A nanobody against ribonuclease P protein

The surface this nanobody covers is the end of a helix and the loop that follows it, with a neighboring loop at the edge. It offers charged side chains, exposed backbone and phenylalanine rings. The target is the protein component of ribonuclease P, a tRNA-processing enzyme, from Alphaproteobacteria.

Target sequence: MINKIRLRKDFINIQNNGNKNVCSSFIIQSYKNNSHNQPSRFGFTASKKVGGAVVRNKAKRRMRELVYSLKDRFKEFGYDYVLIARKNIVDKKFEDLKKDLNNTLKKMFP

Starting nanobody: DVQLVESGGGLVQPGGSLRLSCAASESISSAFQMAWYRQGPGEQRELVAVIYSDGDTNYADSVKGRFTISRDNAKNMVYLLMSNLRPEDTAVYYCNRSLSGPWGQGTQVTVSS

Modelled complex:
């Protein structure tokens, strides 16, 4: 189960105040919020630069699956994460995306 | 199938101290996080403290400054040092790698006035 960020204000806060980690297929924004004893939350976004509505929904689904596959490598408490799709996300094999995410997480949480 | 066995609970007076231990059946050196949870009478299980592989920690606001989580990877142990205990700390305490379980039997801590 992945807890979702639902409020626009929370996305804006993470965009303005969070850390940003970029790879070719996606961007991860992370923010250590004031609710340290609450489970971490995730947001998934895809802009029109990625494609039409069907493509954007596929990109979000792939990012949700990626997070689930490596959930053990995220800090489970007190963080908000936003994953932002990039153009390459729909073209890469899932295993290559998983390698990208794992490498990014190693940089975020050495 | 990693087994986690909690111990060190007991009856203690307010203001007292206890150290809880969590013994793992397998190596925890690769575990990204280890945590202590508690469940009081009629309450939901809540996070008490978490320690990550990079040494970062988080604590519930109700225990900050009083409780300390630590891990000893060589002994496959996770500890919770509890000090200045209060009656509201009365609960069954559980050790786990994540919220998802599976959960052990836990160790009872009772702080009686």

All structures and binding outcomes here come from computed models of the complex, and none is measured. Residues are numbered sequentially along each chain, without an antibody numbering scheme. Every swap is in the nanobody, and each candidate is compared with the parent sequence, the best design up to that point.

1. Q: What does Tyr52Phe/Gly101Asp do? Tyr52, in CDR2, rests against target Lys75 and hydrogen bonds to the backbone of target Phe77, while Gly101 in CDR3 has no steady contact. A: Predicted affinity is much lower, and the model finds no convincing pose. The missing hydroxyl is a plausible cause, but the new aspartate could also contribute.

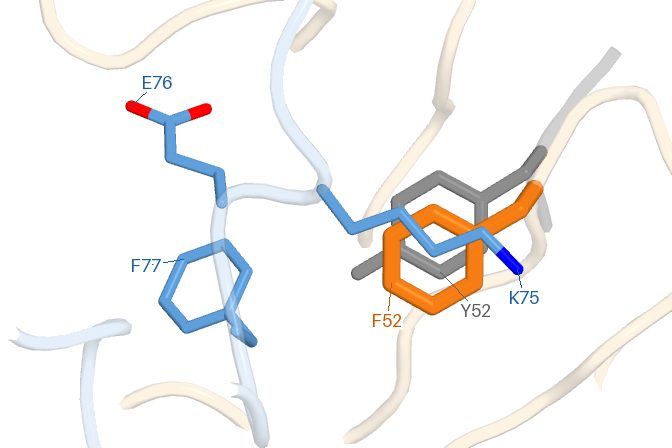
Tyr52Phe beside target Lys75, Glu76 and Phe77, with the old side chain in gray, the new one in orange and target residues in blue. These views use one predicted model apiece and draw its polar contacts as dashes; the text counts only contacts that most of the models share.

2. Q: How does Tyr52Leu/Ser98Asn fare? It replaces the same tyrosine, along with a CDR3 serine that grazes target Glu76. A: This candidate underperforms badly in silico and has no reliable placement. Leucine cannot supply tyrosine's hydrogen bond, though its effect cannot be separated from the asparagine's.

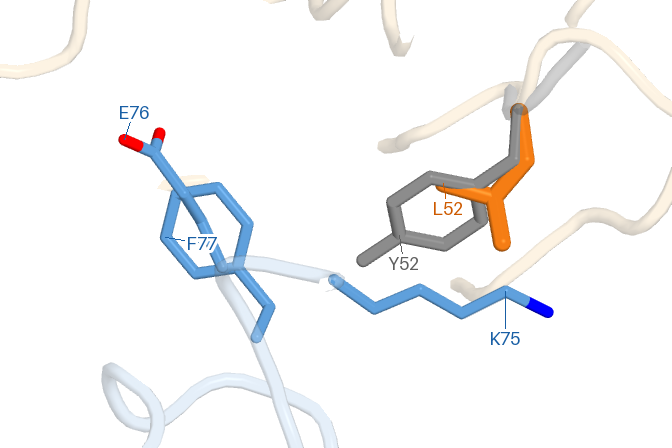
Tyr52Leu overlaid on the parent's pose, with target Lys75, Glu76 and Phe77.

3. Q: What about Tyr52His alone, putting a different polar ring where tyrosine meets target Lys75 and Phe77? A: The calculation disfavors it, and the pose is uncertain. Histidine can donate a hydrogen bond, but it may be too short to reach the same backbone.

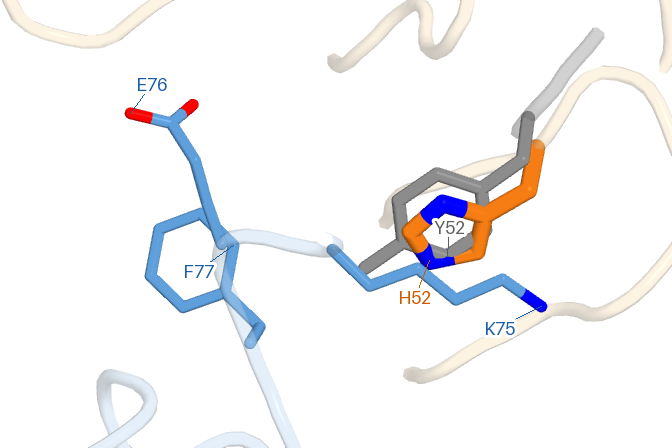
Tyr52His near target Lys75, Glu76 and Phe77.

4. Q: What happens with Tyr52Gly/Asp56Tyr? Besides Tyr52, this changes a CDR2 aspartate that forms salt bridges with target Lys32 and Lys75. A: Predicted affinity is far lower, with no dependable pose. The pair removes both a ring and a negative charge next to target Lys75, and either loss could matter.

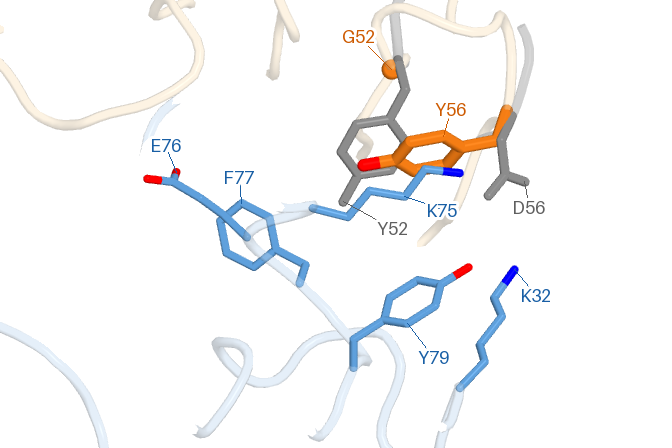
Tyr52Gly/Asp56Tyr overlaid on the parent's pose, with target Lys32, Lys75, Glu76, Phe77 and Tyr79.

5. Q: What is the effect of Thr57Asp, at a CDR2 position that only brushes target Lys32? A: Predicted affinity is about level, so the parent stays. The aspartate brushes that lysine just as lightly, probably too remote for a useful charge pair.

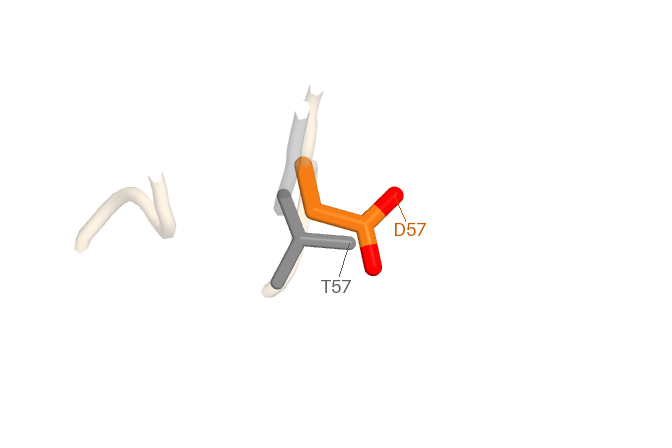
Thr57Asp, with no target residue close enough to draw.

6. Q: How does Tyr52Thr compare, with a small alcohol in place of the phenol touching target Lys75 and Phe77? A: It is strongly disfavored by the calculation, which cannot settle on a pose. Threonine's hydroxyl sits close to its own main chain and presumably falls short of the target.

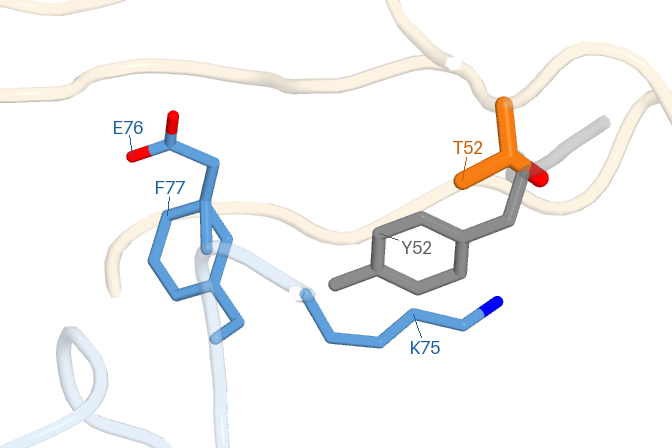
Tyr52Thr with target Lys75, Glu76 and Phe77.

7. Q: And Tyr52Asn, which offers an amide at that contact with target Lys75 and Phe77? A: Predicted affinity is much lower, and no credible complex emerges. Hydrogen bonding ability seems insufficient without tyrosine's length and flat face.

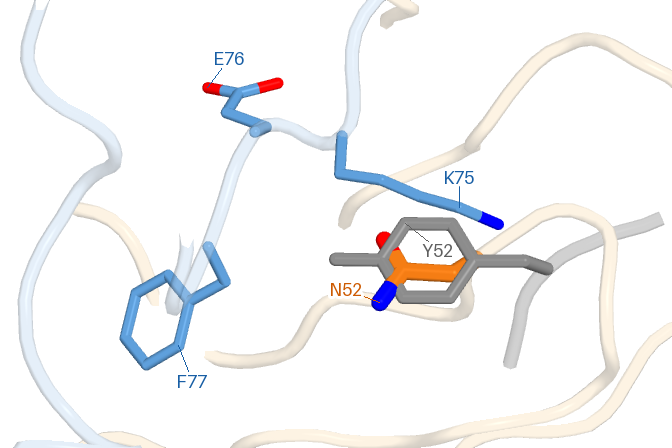
Tyr52Asn beside target Lys75, Glu76 and Phe77.

8. Q: What comes of Tyr52Phe/Asp54Tyr? Both CDR2 residues meet target Lys75, the tyrosine by packing and the aspartate by a salt bridge. A: The pair underperforms heavily in silico and lacks a trustworthy pose. It shares the lost hydroxyl with candidate 1, which is suggestive, but neither tests that change alone.

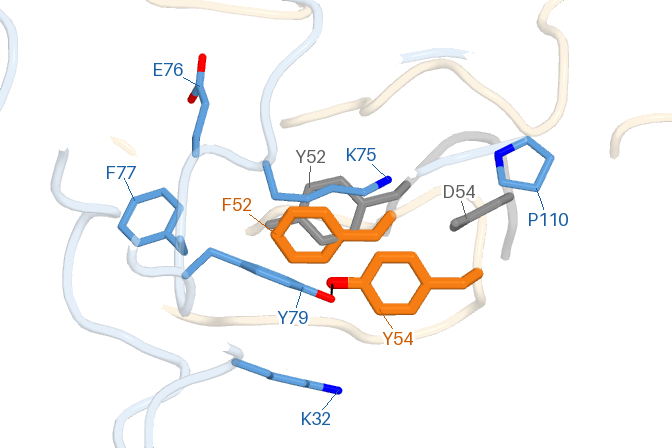
Tyr52Phe/Asp54Tyr with target Lys32, Lys75, Glu76, Phe77, Tyr79 and Pro110.

9. Q: What does Asn58Asp change? This CDR2 asparagine hydrogen bonds to target Lys32 and to the backbone of target Phe77. A: Predicted affinity is lower. The aspartate packs against target Phe77 but makes neither bond, and the nanobody's Asp56 loses both salt bridges, despite new contacts from its Gln33 and Leu47. Losing the amide's hydrogen bond donor may unsettle this stretch.

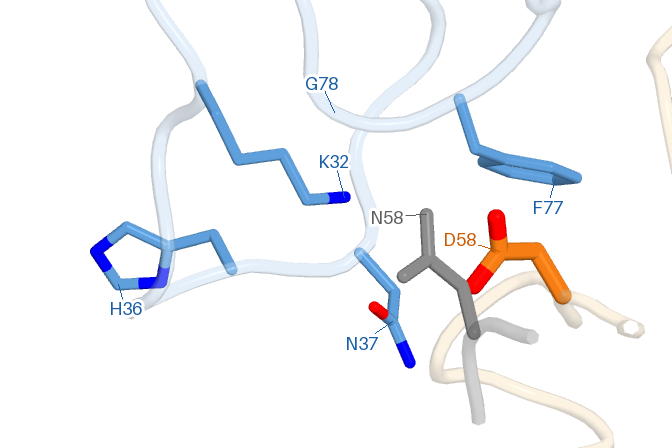
Asn58Asp among target Lys32, His36, Asn37, Phe77 and Gly78.

10. Q: How does Met34Val fare, at a CDR1 position with no steady target contact? A: It outperforms the parent in silico and is carried forward. Valine makes no steady contact either, but neighboring Gln33 gains hydrogen bonds to the backbone of target Asp72 and Phe74, and framework Leu47 meets target Glu76. Gln33's earlier bond to that glutamate goes, as do Asp54's salt bridge and Phe32's contact with target Phe74. The effect is probably indirect, perhaps a repositioning of CDR1.

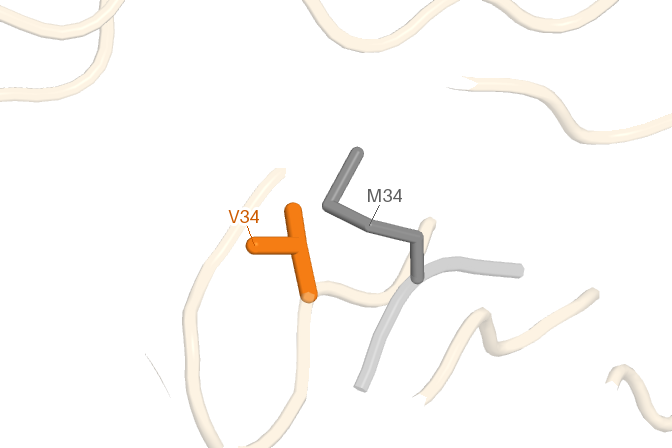
Met34Val, with no target residue near enough to show.

11. Q: What about Phe32Gln? The CDR1 ring lies against target Arg73, Lys75 and Phe109. A: This swap is disfavored by the calculation. Glutamine still touches target Arg73 and Lys75 and bonds to the arginine's backbone, but contact with target Phe109 disappears, along with Gln33's two recently gained bonds. A broad nonpolar face seems to suit this spot better.

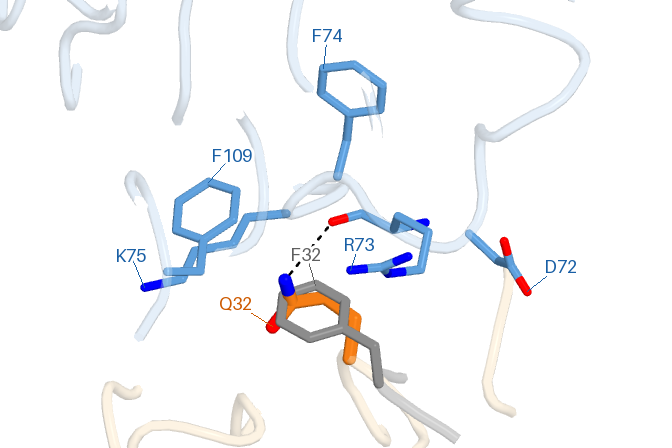
Phe32Gln with target Asp72, Arg73, Phe74, Lys75 and Phe109.

12. Q: What happens with Tyr52Glu? In the current parent, the tyrosine packs on target Lys75 and bonds to the backbone of both target Glu76 and Phe77. A: Predicted affinity is far lower, and the placement is unreliable. Glutamate could pair with a lysine in principle, but it cannot donate a hydrogen bond, which may be what this site needs.

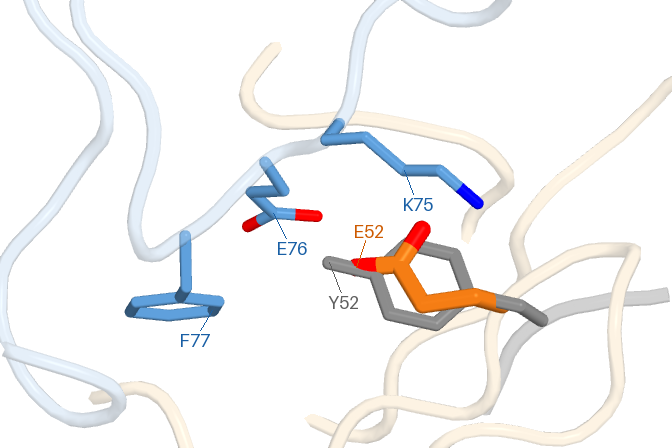
Tyr52Glu near target Lys75, Glu76 and Phe77.

13. Q: How does CDR1 respond to Ala31Ile/Phe32Pro? Ala31 has no steady contact, whereas Phe32 covers target Arg73, Lys75 and Phe109. A: The calculation strongly disfavors the pair, and the pose shifts. Isoleucine finds no lasting partner and proline only skims target Asp72. Salt bridges return at Asp54 and Asp56, but Gln33 and Tyr52 each lose a bond to the target backbone. Losing the ring may be responsible, though proline's rigidity or isoleucine's bulk could contribute.

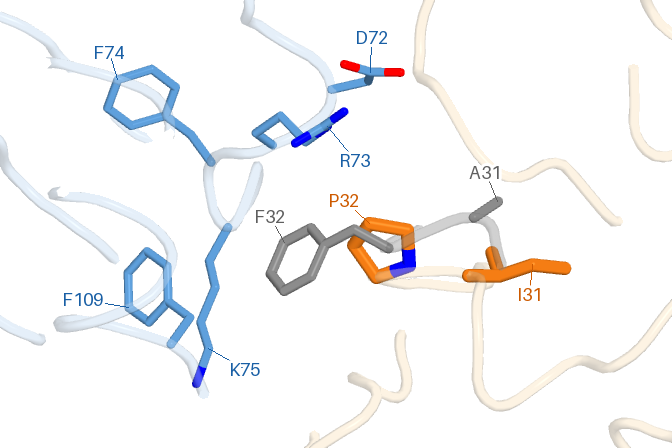
Ala31Ile/Phe32Pro with target Asp72, Arg73, Phe74, Lys75 and Phe109.

14. Q: What does Asp54Asn/Ser98Gly do? Asp54 now only grazes target Lys75, and Ser98 sits against target Lys71 and Asp72. A: Predicted affinity is higher, and this becomes the parent sequence. Asn54 has no steady contact, and Gly98 lightly touches target Lys71, Asp72 and Glu76. Framework Asp61 reaches target Asn37, while Ser100 loses a backbone bond to target Tyr68. Glycine may help CDR3 settle, but neither the contacts nor this paired test establishes the cause.

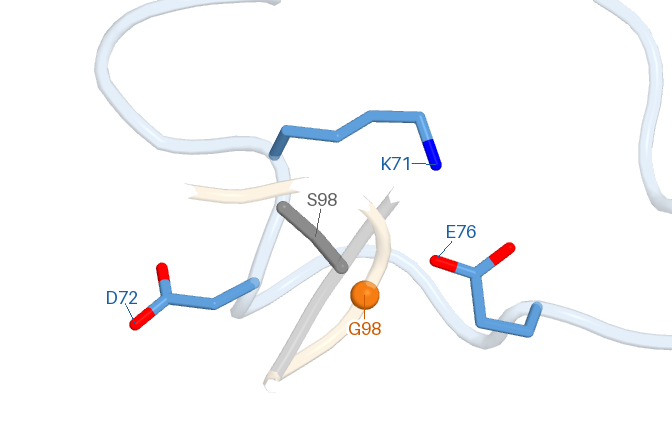
Ser98Gly beside target Lys71, Asp72 and Glu76.

15. Q: What is the effect of Gly98Asp/Leu99Phe? Both CDR3 residues make light contacts, Gly98 with target Lys71, Asp72 and Glu76, and Leu99 with target Met1, Lys71 and Glu76. A: It underperforms severely in silico, with no well-defined pose. Added bulk could crowd the loop, and the aspartate would sit near two acidic target residues.

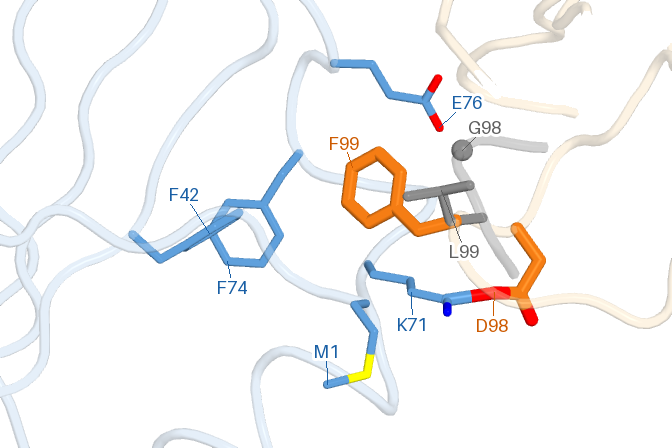
Gly98Asp/Leu99Phe with target Met1, Phe42, Lys71, Phe74 and Glu76.

16. Q: And Leu99Phe by itself, replacing the leucine that skims target Met1, Lys71 and Glu76? A: Predicted affinity is lower. Phe99 packs against target Ser40, Phe42, Lys71, Phe74, Lys75 and Glu76 and adds backbone hydrogen bonds, while Asp61 loses target Asn37. These richer contacts do not explain the decline. It is milder than in candidate 15, suggesting that Asp98 does additional harm there.

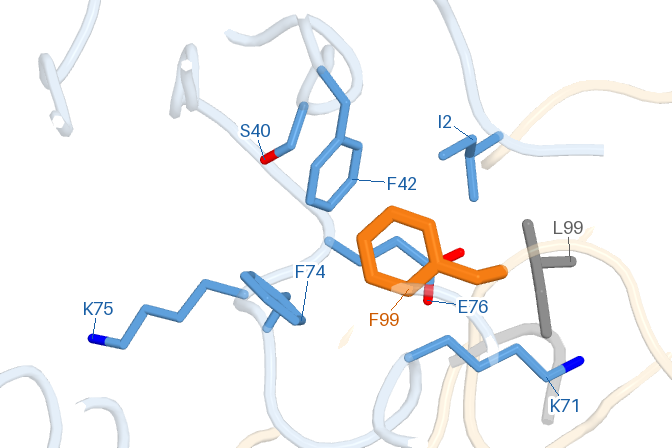
Leu99Phe among target Ile2, Ser40, Phe42, Lys71, Phe74, Lys75 and Glu76.

17. Q: How does Tyr52Phe fare alone? The tyrosine still packs on target Lys75 and bonds to the backbone of target Glu76 and Phe77. A: The calculation disfavors it by a wide margin. The ring keeps its lysine contact, but both hydrogen bonds vanish, and Leu47 leaves target Pro39. Since only the hydroxyl is removed, this is the clearest evidence that it anchors the modelled interface.

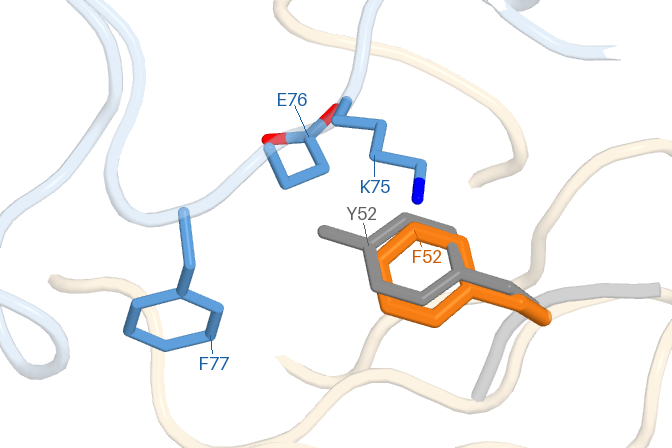
Tyr52Phe with target Lys75, Glu76 and Phe77.

18. Q: What about Leu99Gly, which deletes the side chain brushing target Met1, Lys71 and Glu76? A: It is favored by the calculation and becomes the parent sequence. Gly99 forms a backbone-to-backbone hydrogen bond with target Met1, while Gly98's backbone bonds to target Lys71 and Ser100 packs against that lysine. A smaller, more flexible loop likely brings its main chain closer.

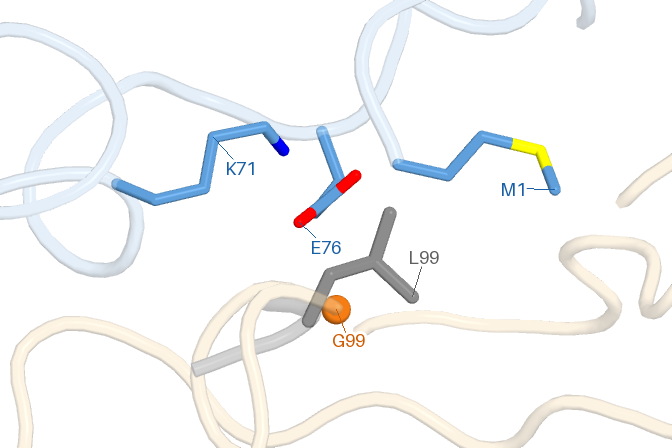
Leu99Gly near target Met1, Lys71 and Glu76.

19. Q: What does Tyr59Trp do at a CDR2 position that lightly touches target Asn37 and Phe77? A: Predicted affinity is essentially unchanged, and the parent is kept. Tryptophan makes the same faint contacts, although Asn58 gains a bond to the backbone of target His36. The larger ring apparently has little to engage.

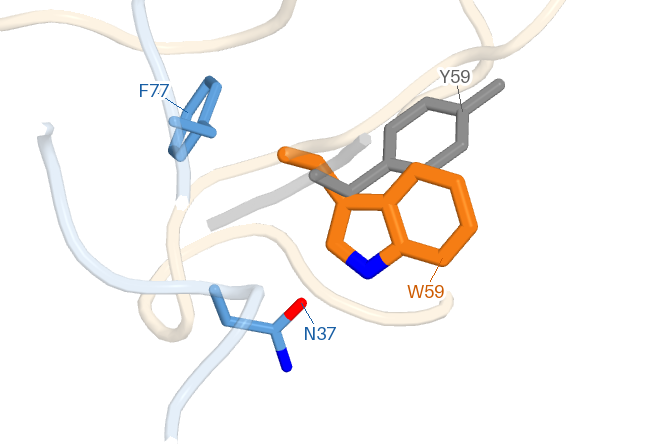
Tyr59Trp with target Asn37 and Phe77.

The best design overall is candidate 18, carrying Met34Val/Asp54Asn/Ser98Gly/Leu99Gly. Its predicted affinity is much higher than the starting nanobody's, and its interface is modelled with confidence.

Final nanobody: DVQLVESGGGLVQPGGSLRLSCAASESISSAFQVAWYRQGPGEQRELVAVIYSNGDTNYADSVKGRFTISRDNAKNMVYLLMSNLRPEDTAVYYCNRGGSGPWGQGTQVTVSS

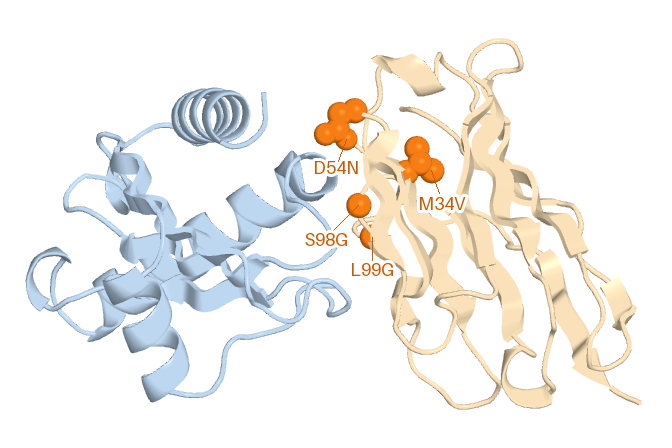
The whole final complex, with the target in pale blue, the nanobody in pale orange and side chains that differ from the start as orange spheres.

For this target, the predictions favor a binder that hydrogen bonds to the exposed backbone between target Asp72 and Phe77. Nanobody position 52 needs tyrosine, whose ring rests on target Lys75 while its hydroxyl reaches that backbone, and Gln33 adds further bonds. Position 32 prefers phenylalanine against target Arg73, Lys75 and Phe109. The nanobody's Leu47, Val50 and Asn58 surround target Phe77, its Tyr37 bonds to target Glu76, and its Asp61 bonds to target Asn37.

The calculations also favor valine at 34 and a compact CDR3, with glycines at 98 and 99 approaching target Lys71 and Met1, although Gly98 arrives only together with Asn54. They argue against replacing Tyr52 or Phe32, placing aspartate at 58 or 98, and enlarging position 99. The starting salt bridges to target lysines appear dispensable, since the best modelled interface has none.